# Side-chain replacements in a minibinder against MoeB

The target is the molybdopterin biosynthesis protein MoeB from Stappiaceae.

Target sequence: MKISKLFSLFARFDRLSPGDAYEGSLRGDVTIIDVRTPNEWKATGSPKSSRRICQNDKDFEAAVLGLLEAAPDTTLALSCLSGSRAKSAARRLRKVGLTNLKIVEGGISKWVQGGLPVDT

Starting minibinder, 71 residues: QESLEERRKRAWRRFQRRMEAFQEMDDRADDDADPKNPGNPGNPKDPLEELERQLMEALIEYIKLQRARRQ

The two are predicted to dock like this:
């Protein structure tokens, strides 16, 4: 019976502050995924150490699952401009069975506001 | 004539205001249930999308001025 899985599909996502996400990425505990578009990456850069996988790509879910093959226990922390698109991307990943998903609070906007390093 | 640093500081303040406006609106949206039913036919433009666009523009302007400072 998959009732607990259905219940978890509607649960809210835990958040990580940009600082905690960055610190976790340096330790290897967190993999930050920038789910924005290539034009947005070009315009602002991405959180340092993040992986760039656009949620609009047809291969989005497969690309994210590929990351877990190399680091199956990593926390996937999704980042967008401000947080809302990252929740949508996280819901899609949850539907294909991923559970260790968090949202980078405030996305690249809060990352820059906090003075954290950005990769161009 | 405004200096580069004055432009950067003004862009920073605008970026902060856009961040605050977006966060206030996003907190309200998190409260919402997920309706399957169609809404009223004359629904207004999504204000969160407009705030997100304004935030992106302010962020880009700040980053451009930040990058222009020193190499």
């Amino acid at each position: 019976m998959k009732i607990s899985k259905l219940f978890s599909l509607f649960a809210r996502f835990d958040r990580l502050s940009p600082g905690d996400a960055y610190e976790g990425s340096l330790r290897g505990d967190v993999t930050i995924i920038d789910v924005r578009t290539p034009n947005e990456w070009k315009a602002t850069g991405s959180p340092k150490s993040s992986r760039r996988i656009c949620q609009n790509d047809k291969d989005f879910e497969a690309a994210v699952l590929g990351l877990l093959e190399a680091a199956p226990d990593t926390t996937l922390a999704l980042s967008c401009l401000s947080g809302s698109r990252a929740k949508s991307a996280a819901r899609r990943l949850r539907k294909v069975g991923l559970t260790n998903l968090k949202i980078v609070e405030g996305g690249i906007s809060k990352w820059v506001q906090g003075g954290l390093p950005v990769d161009t | 004539q405004e200096s580069l640093e004055e432009r950067r500081k003004r862009a920073w303040r605008r970026f902060q205001r856009r961040m605050e406006a977006f966060q206030e609106m996003d907190d309200r949206a998190d409260d919402d249930a997920d309706p399957k039913n169609p809404g009223n036919p004359g629904n207004p433009k999504d204000p969160l999308e407009e705030l997100e666009r304004q935030l992106m523009e302010a962020l880009i302007e700040y980053i451009k001025l930040q990058r222009a400072r020193r190499q």

Every structure and binding effect described here is a computational prediction, not a measurement.

## Step 1: M19F

M19F, in the binder's first helix, lowers predicted affinity relative to the starting design. Met19 rests against the target's Ser109 and Lys110, and phenylalanine keeps both while also reaching Gly106 and Gln113. Elsewhere, however, binder Asp30 loses its salt bridge to target Arg15, binder Glu52 its hydrogen bond to target Ser82, and binder Leu55 its contact with target Ser109. The rigid ring may fit only by shifting the rest of the interface. The starting design remains the incumbent.

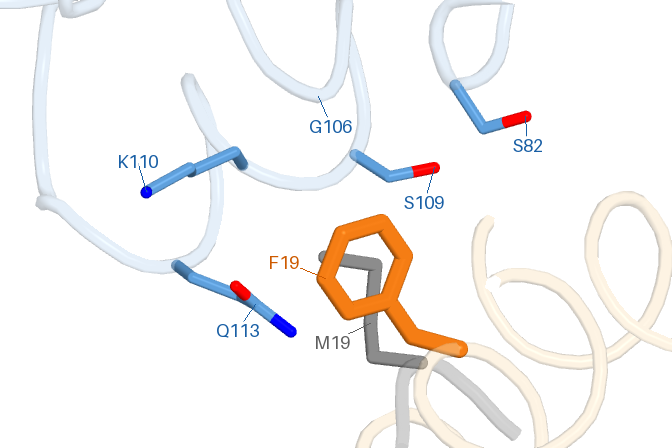
M19F, with the old side chain in gray, the new one in orange, and target Ser82, Gly106, Ser109, Lys110 and Gln113 in blue. Only one of the repeated predictions is pictured each time, with dashes for its possible hydrogen bonds; the text follows the consensus of the predictions, so the two can differ.

## Step 2: E52R

With E52R in the second helix, predicted binding is reduced. Glu52 lies against Leu81 in a target loop and hydrogen-bonds to the adjacent Ser82. Arginine still meets Leu81 but bonds to target Ser84 instead, and the backbone hydrogen bond between binder Asp30 and target Arg12 disappears. A longer, oppositely charged side chain seems to suit this loop less well, and the replacement is dropped.

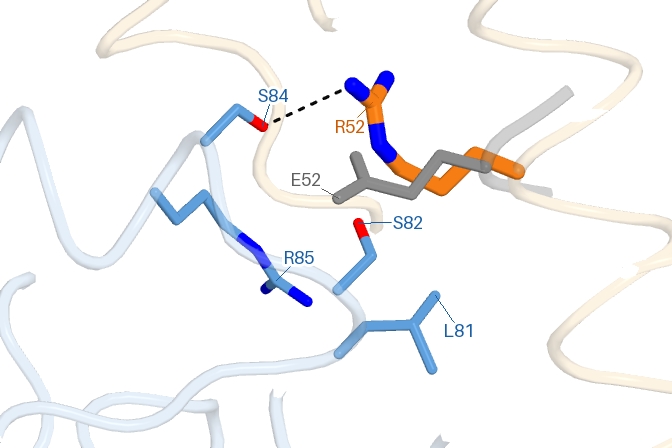
E52R beside target Leu81, Ser82, Ser84 and Arg85.

## Step 3: M19I

The first-helix replacement M19I is expected to enhance affinity. Isoleucine retains methionine's contacts with target Ser109 and Lys110 and adds Gln113, while binder Asp30 gains a salt bridge to target Arg12. Phenylalanine also reaches Gln113, so that contact alone is an unlikely explanation. More plausibly, a compact, branched side chain fits against this target helix without disturbing other contacts. The M19I design becomes the incumbent.

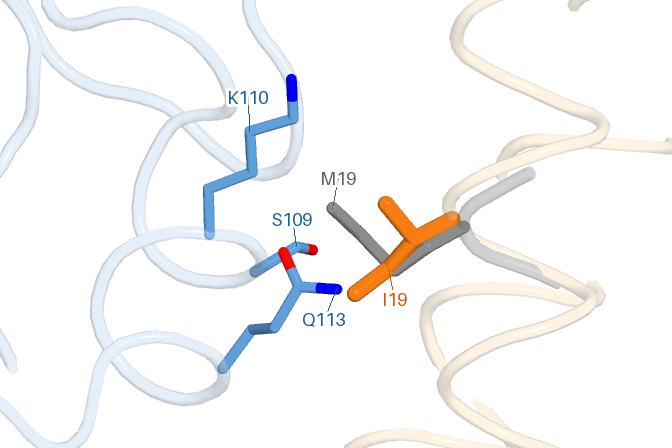
M19I with target Ser109, Lys110 and Gln113.

## Step 4: F15Y and L55I

Combining F15Y in the first helix with L55I in the second brings a large predicted loss. In the incumbent, Phe15 covers target Ser109, Val112 and Gln113, and Leu55 sits against target Leu81 and Ser109. The variant cannot be placed reliably on the target, so there are no new contacts to compare. An added hydroxyl or altered branching could upset the packing around Ser109, but this step cannot separate the two. Neither is kept.

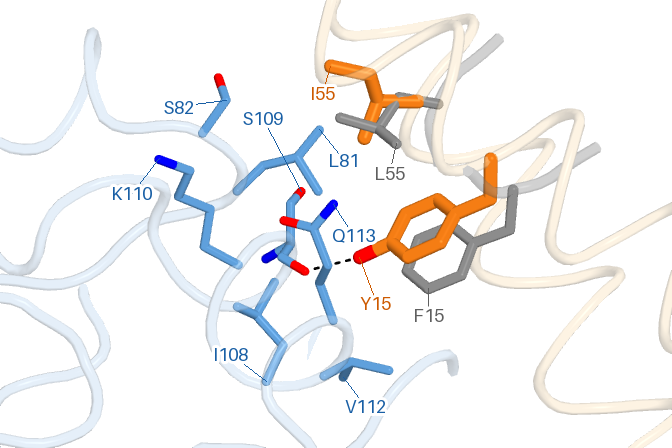
F15Y and L55I among target residues including Leu81, Ser109, Val112 and Gln113.

## Step 5: I19Y and F22L

Predicted affinity decreases sharply with I19Y and F22L, both in the first helix. Tyr19 adds target Gly106 to isoleucine's partners, and Leu22 meets target Ser82 as Phe22 does. Meanwhile, binder Phe15 comes away from target Val112, and binder Leu55 from target Ser109. The resemblance to M19F suggests that an aromatic ring at position 19 displaces its neighbors, although F22L may contribute. The incumbent stands.

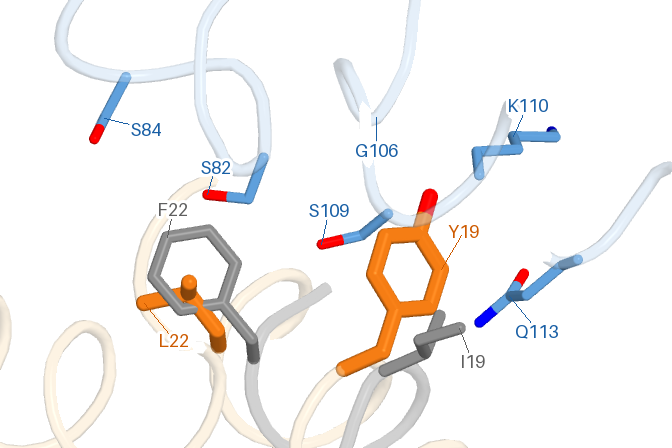
I19Y and F22L near target Ser82, Ser84, Gly106, Ser109, Lys110 and Gln113.

## Step 6: L51A and M56W

The second-helix pair L51A and M56W gives a predicted gain. Position 51 has no lasting contact with the target as either leucine or alanine. Met56 lies across target Glu40, Thr44 and Leu81, and tryptophan extends that coverage to Ala43, though binder Leu55 loses touch with Leu81. The broad indole ring probably covers this surface between a target helix and loop more fully, but it is not tested apart from L51A. Both replacements join M19I in the incumbent.

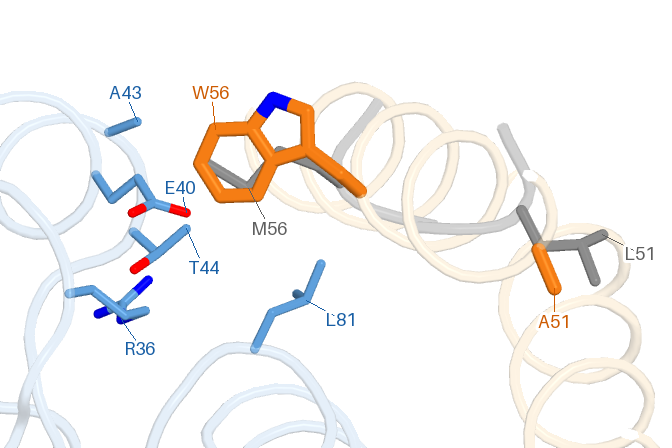
M56W and L51A, with target Arg36, Glu40, Ala43, Thr44 and Leu81.

## Step 7: Q16R and Y62W

Q16R in the first helix and Y62W in the second are together expected to reduce affinity. Gln16 lies against target Gln113 and hydrogen-bonds to it, while Tyr62 leans on target Val112. Each new side chain only grazes the old partner. Binder Gln23 also loses a hydrogen bond to target Lys110, and binder Ile60 its contact with target Ala43. The larger residues appear to fit less closely, though either could be responsible, and both are discarded.

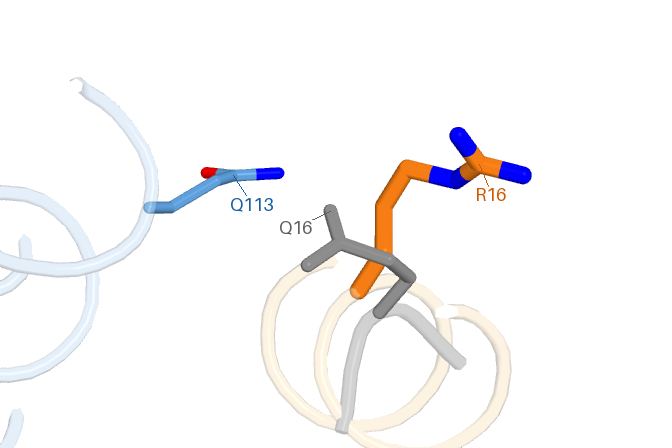
Q16R next to target Gln113.

## Step 8: F22S and D27E

Predicted binding is improved by F22S and D27E in the first helix. Phe22 rests on target Ser82, which the small serine hardly reaches. Asp27 has no steady partner, whereas the longer glutamate just reaches target Arg15. Binder Asp30 now lies against target Lys87, and binder Leu55 regains target Leu81. In exchange, binder Glu52 comes off Leu81 and binder Gln23 loses its hydrogen bond to target Lys110.

Removing the ring may let the helices settle differently, and an acid closer to Arg15 may add attraction, but the contacts single out neither cause. Both replacements are carried forward.

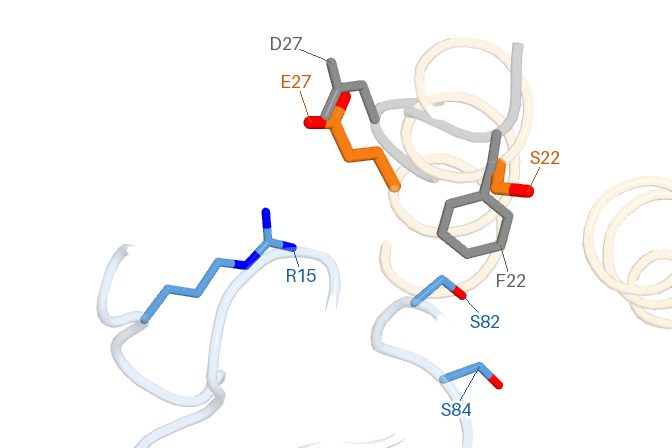
F22S and D27E with target Arg15, Ser82 and Ser84.

## Step 9: Q16G and I60L

Q16G in the first helix and I60L in the second leave predicted binding essentially unchanged. Glycine gives up the hydrogen bond to target Gln113 and retains only marginal contact. Leu60 skims target Ala43 and Thr44, where Ile60 sits against Ala43. The old contacts apparently contribute little, unless the two replacements offset each other. The incumbent is retained.

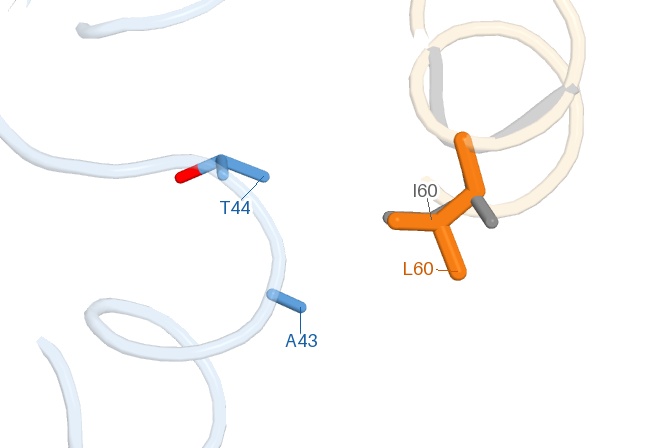
I60L alongside target Ala43 and Thr44.

## Step 10: R14H

R14H, in the first helix, makes no appreciable difference to predicted affinity. Neither arginine nor histidine engages the target steadily, which probably explains the tolerance. Binder Asp30 stops resting against target Lys87 at no evident cost. Arg14 stays in the incumbent.

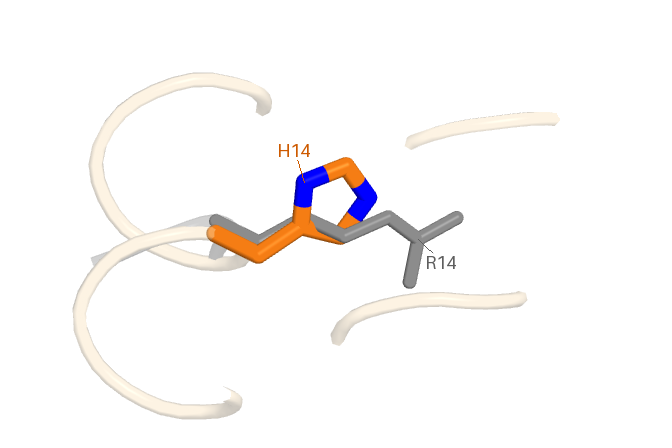
R14H, with no target residue near enough to be drawn.

## Step 11: L55K and R67K

A large predicted loss follows L55K and R67K in the second helix. Leu55 nestles against target Leu81 and Ser109, whereas Arg67 only brushes target Ala43 and Thr44. No dependable bound arrangement emerges for the variant. Placing a charge at the packed position 55 is a likelier cause than exchanging basic residues at the periphery, though neither change is isolated. The pair is rejected.

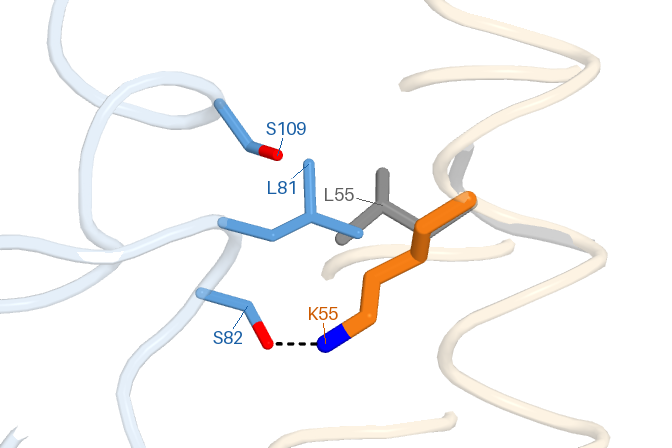
L55K with target Leu81, Ser82 and Ser109.

## Step 12: F15Y and E27A

When F15Y is paired with E27A in the first helix, predicted affinity decreases. Tyr15 keeps phenylalanine's contacts with target Ser109, Val112 and Gln113 and adds a hydrogen bond to the Ser109 backbone. Ala27 loses glutamate's faint contact with target Arg15. The new bond may not repay the cost of stripping water from the hydroxyl, or the missing negative charge may matter. An extra hydrogen bond is thus no guarantee of a predicted gain, and the incumbent keeps Phe15 and Glu27.

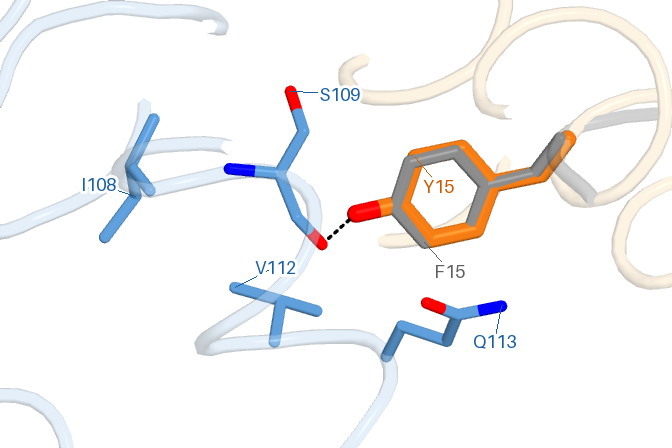
F15Y against target Ile108, Ser109, Val112 and Gln113.

## Step 13: E27K and L59E

E27K in the first helix and L59E in the second are expected to reduce affinity greatly. In the incumbent, Leu59 spans target Thr44 and Val112, and Glu27 lies just within reach of target Arg15. The variant's position on the target is too uncertain to yield contacts. Chemistry suggests a problem with each replacement: glutamate brings a charge into a largely nonpolar contact, and lysine could repel Arg15. Neither is adopted.

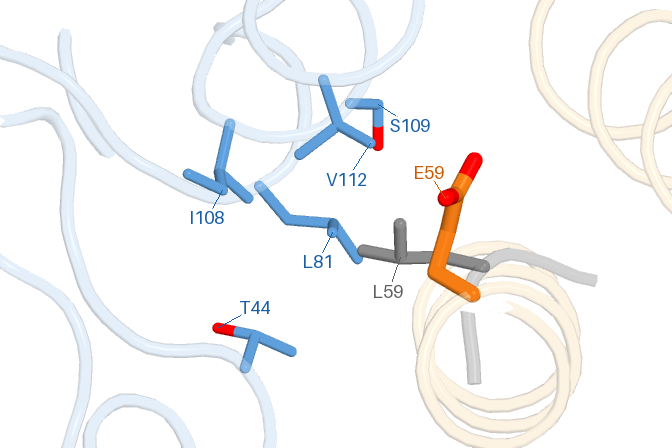
L59E among target Thr44, Leu81, Ile108, Ser109 and Val112.

## Step 14: Q16G and Q66R

Predicted affinity holds about level with Q16G and the second-helix replacement Q66R. Gly16 again forfeits the hydrogen bond to target Gln113. Gln66 has no steady partner, and arginine makes only a glancing contact with target Val112, probably too little to matter. The incumbent does not change.

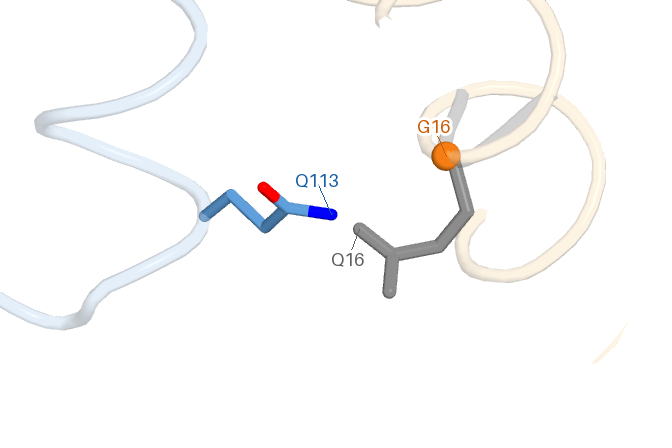
Q16G beside target Gln113.

## Step 15: Q16G

On its own, Q16G leaves predicted binding about the same. The hydrogen bond and close contact with target Gln113 give way to a light touch, and binder Ile60 parts from target Ala43. This isolates the Gln16 side chain as dispensable in the predictions. It also suggests that the predicted loss in step 7 comes from introducing arginine, tryptophan or both, more than from removing the hydrogen bond. With nothing gained, Gln16 is retained.

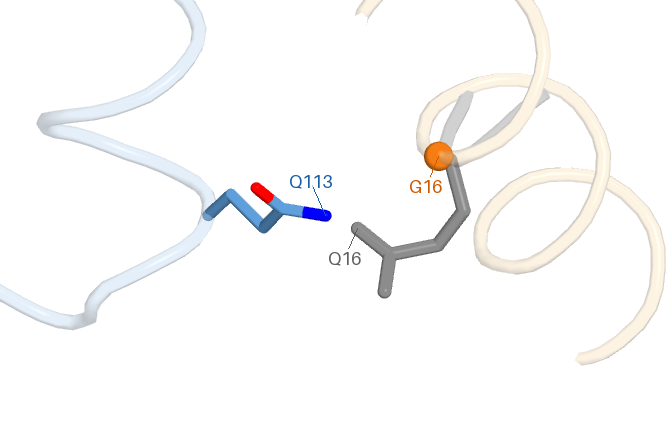
The Q16G site and target Gln113.

## Step 16: D31E

D31E, late in the first helix, produces neither a clear predicted gain nor a loss. Asp31 forms a salt bridge with Arg12 in a target loop, while the longer glutamate makes only slight contact with it. Salt bridges open to water often contribute little net energy, which may be the case here, and the negative charge is preserved. Asp31 stays.

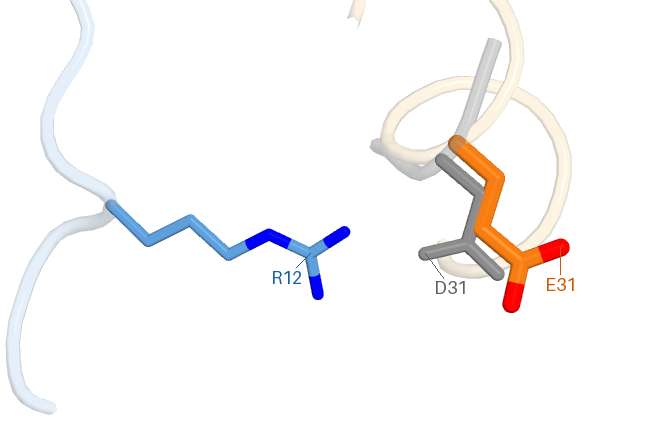
D31E near target Arg12.

## Step 17: D34E and A68E

Predicted binding is effectively unchanged by D34E in the binder's loop and A68E near the end of its second helix. Neither position holds a steady contact with the target before or after, so the tolerance is unsurprising. Binder Gln23 comes to rest against target Lys110 without apparent benefit. The replacements are not carried forward.

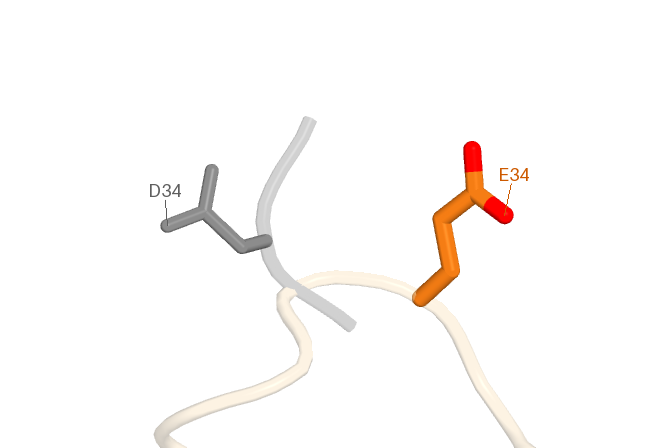
D34E, with the old binder overlaid on the new pose and no target residue close enough to draw.

## Step 18: F15W and R67T

With F15W in the first helix and R67T in the second, predicted affinity decreases steeply. Trp15 meets target Ser109, Val112 and Gln113 just as Phe15 does, while Thr67 loses arginine's light contact with target Ala43 and Thr44. Binder Trp12, Leu59 and Ile60 separate from target Gln113, Val112 and Ala43, respectively, and a new salt bridge from binder Asp26 to target Arg15 does not compensate. The larger ring may wedge neighboring side chains off the target, although a role for R67T cannot be excluded. Both are dropped.

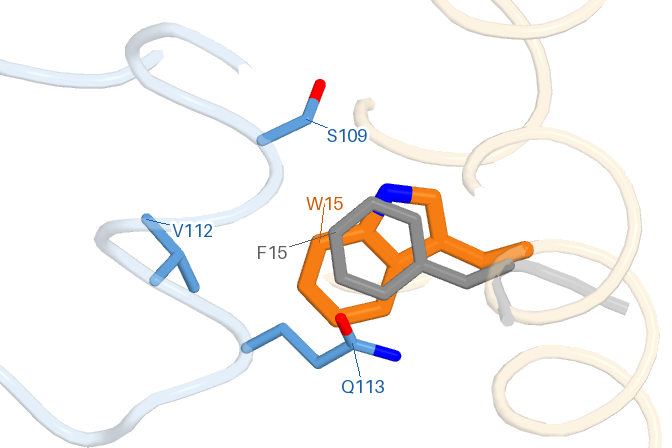
F15W with target Ser109, Val112 and Gln113.

## The design with M19I, F22S, D27E, L51A and M56W

The best design overall is the incumbent established in step 8. Its predicted binding is greatly improved over the start, and its interface is modelled with confidence.

Final sequence: QESLEERRKRAWRRFQRRIEASQEMDERADDDADPKNPGNPGNPKDPLEEAERQLWEALIEYIKLQRARRQ

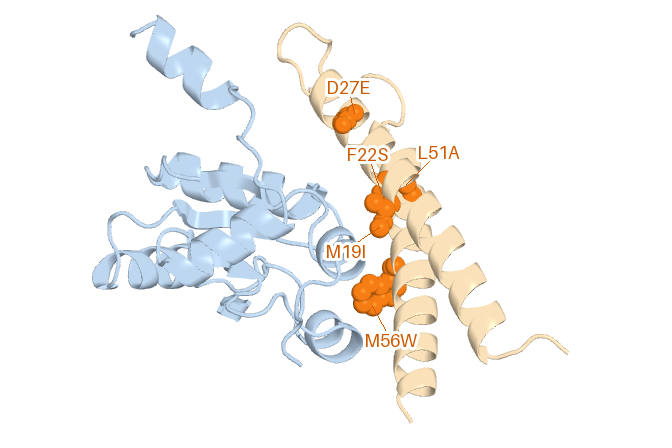
The whole final complex, with the target in pale blue, the binder in pale orange and the side chains that differ from the start as orange spheres.

## What MoeB wants from a binder

The predictions favor a closely fitted hydrophobic face across both binder helices. On the first, Phe15 and Ile19 cover the target helix bearing Ser109, Lys110, Val112 and Gln113, with binder Trp12 alongside. Position 19 does best with compact isoleucine, the only replacement to give a predicted gain by itself, and both designs with an aromatic ring there fare worse. Position 15 appears to prefer phenylalanine, since every design with tyrosine or tryptophan shows a predicted loss, though each carries a second replacement.

On the second helix, Leu55, Trp56 and Leu59 link that same target helix to the target's Glu40, Ala43, Thr44 and Leu81. The favored pattern is leucine at 55 and 59 and a broad aromatic at 56, the last tested only together with Ala51. Designs that put a charge at 55 or 59, or isoleucine at 55, suffer large predicted losses, again in paired replacements.

Around this core, the predictions favor glutamate over arginine at binder position 52, where it hydrogen-bonds to target Ser82, and they favor a small Ser22 combined with Glu27. The acidic stretch of the first helix complements the target's basic residues: in the final design, binder Asp26 and Asp30 pair with target Lys87, and binder Asp31 with target Arg12. Binder positions 14, 31, 34, 60, 66 and 68 tolerate the replacements tried, as 16 tolerates glycine, but none offers a predicted gain. Overall, the predictions favor keeping the acidic stretch, leaving the core uncharged, and avoiding extra bulk at 15 and 19, where a larger ring keeps its own contacts while others are lost.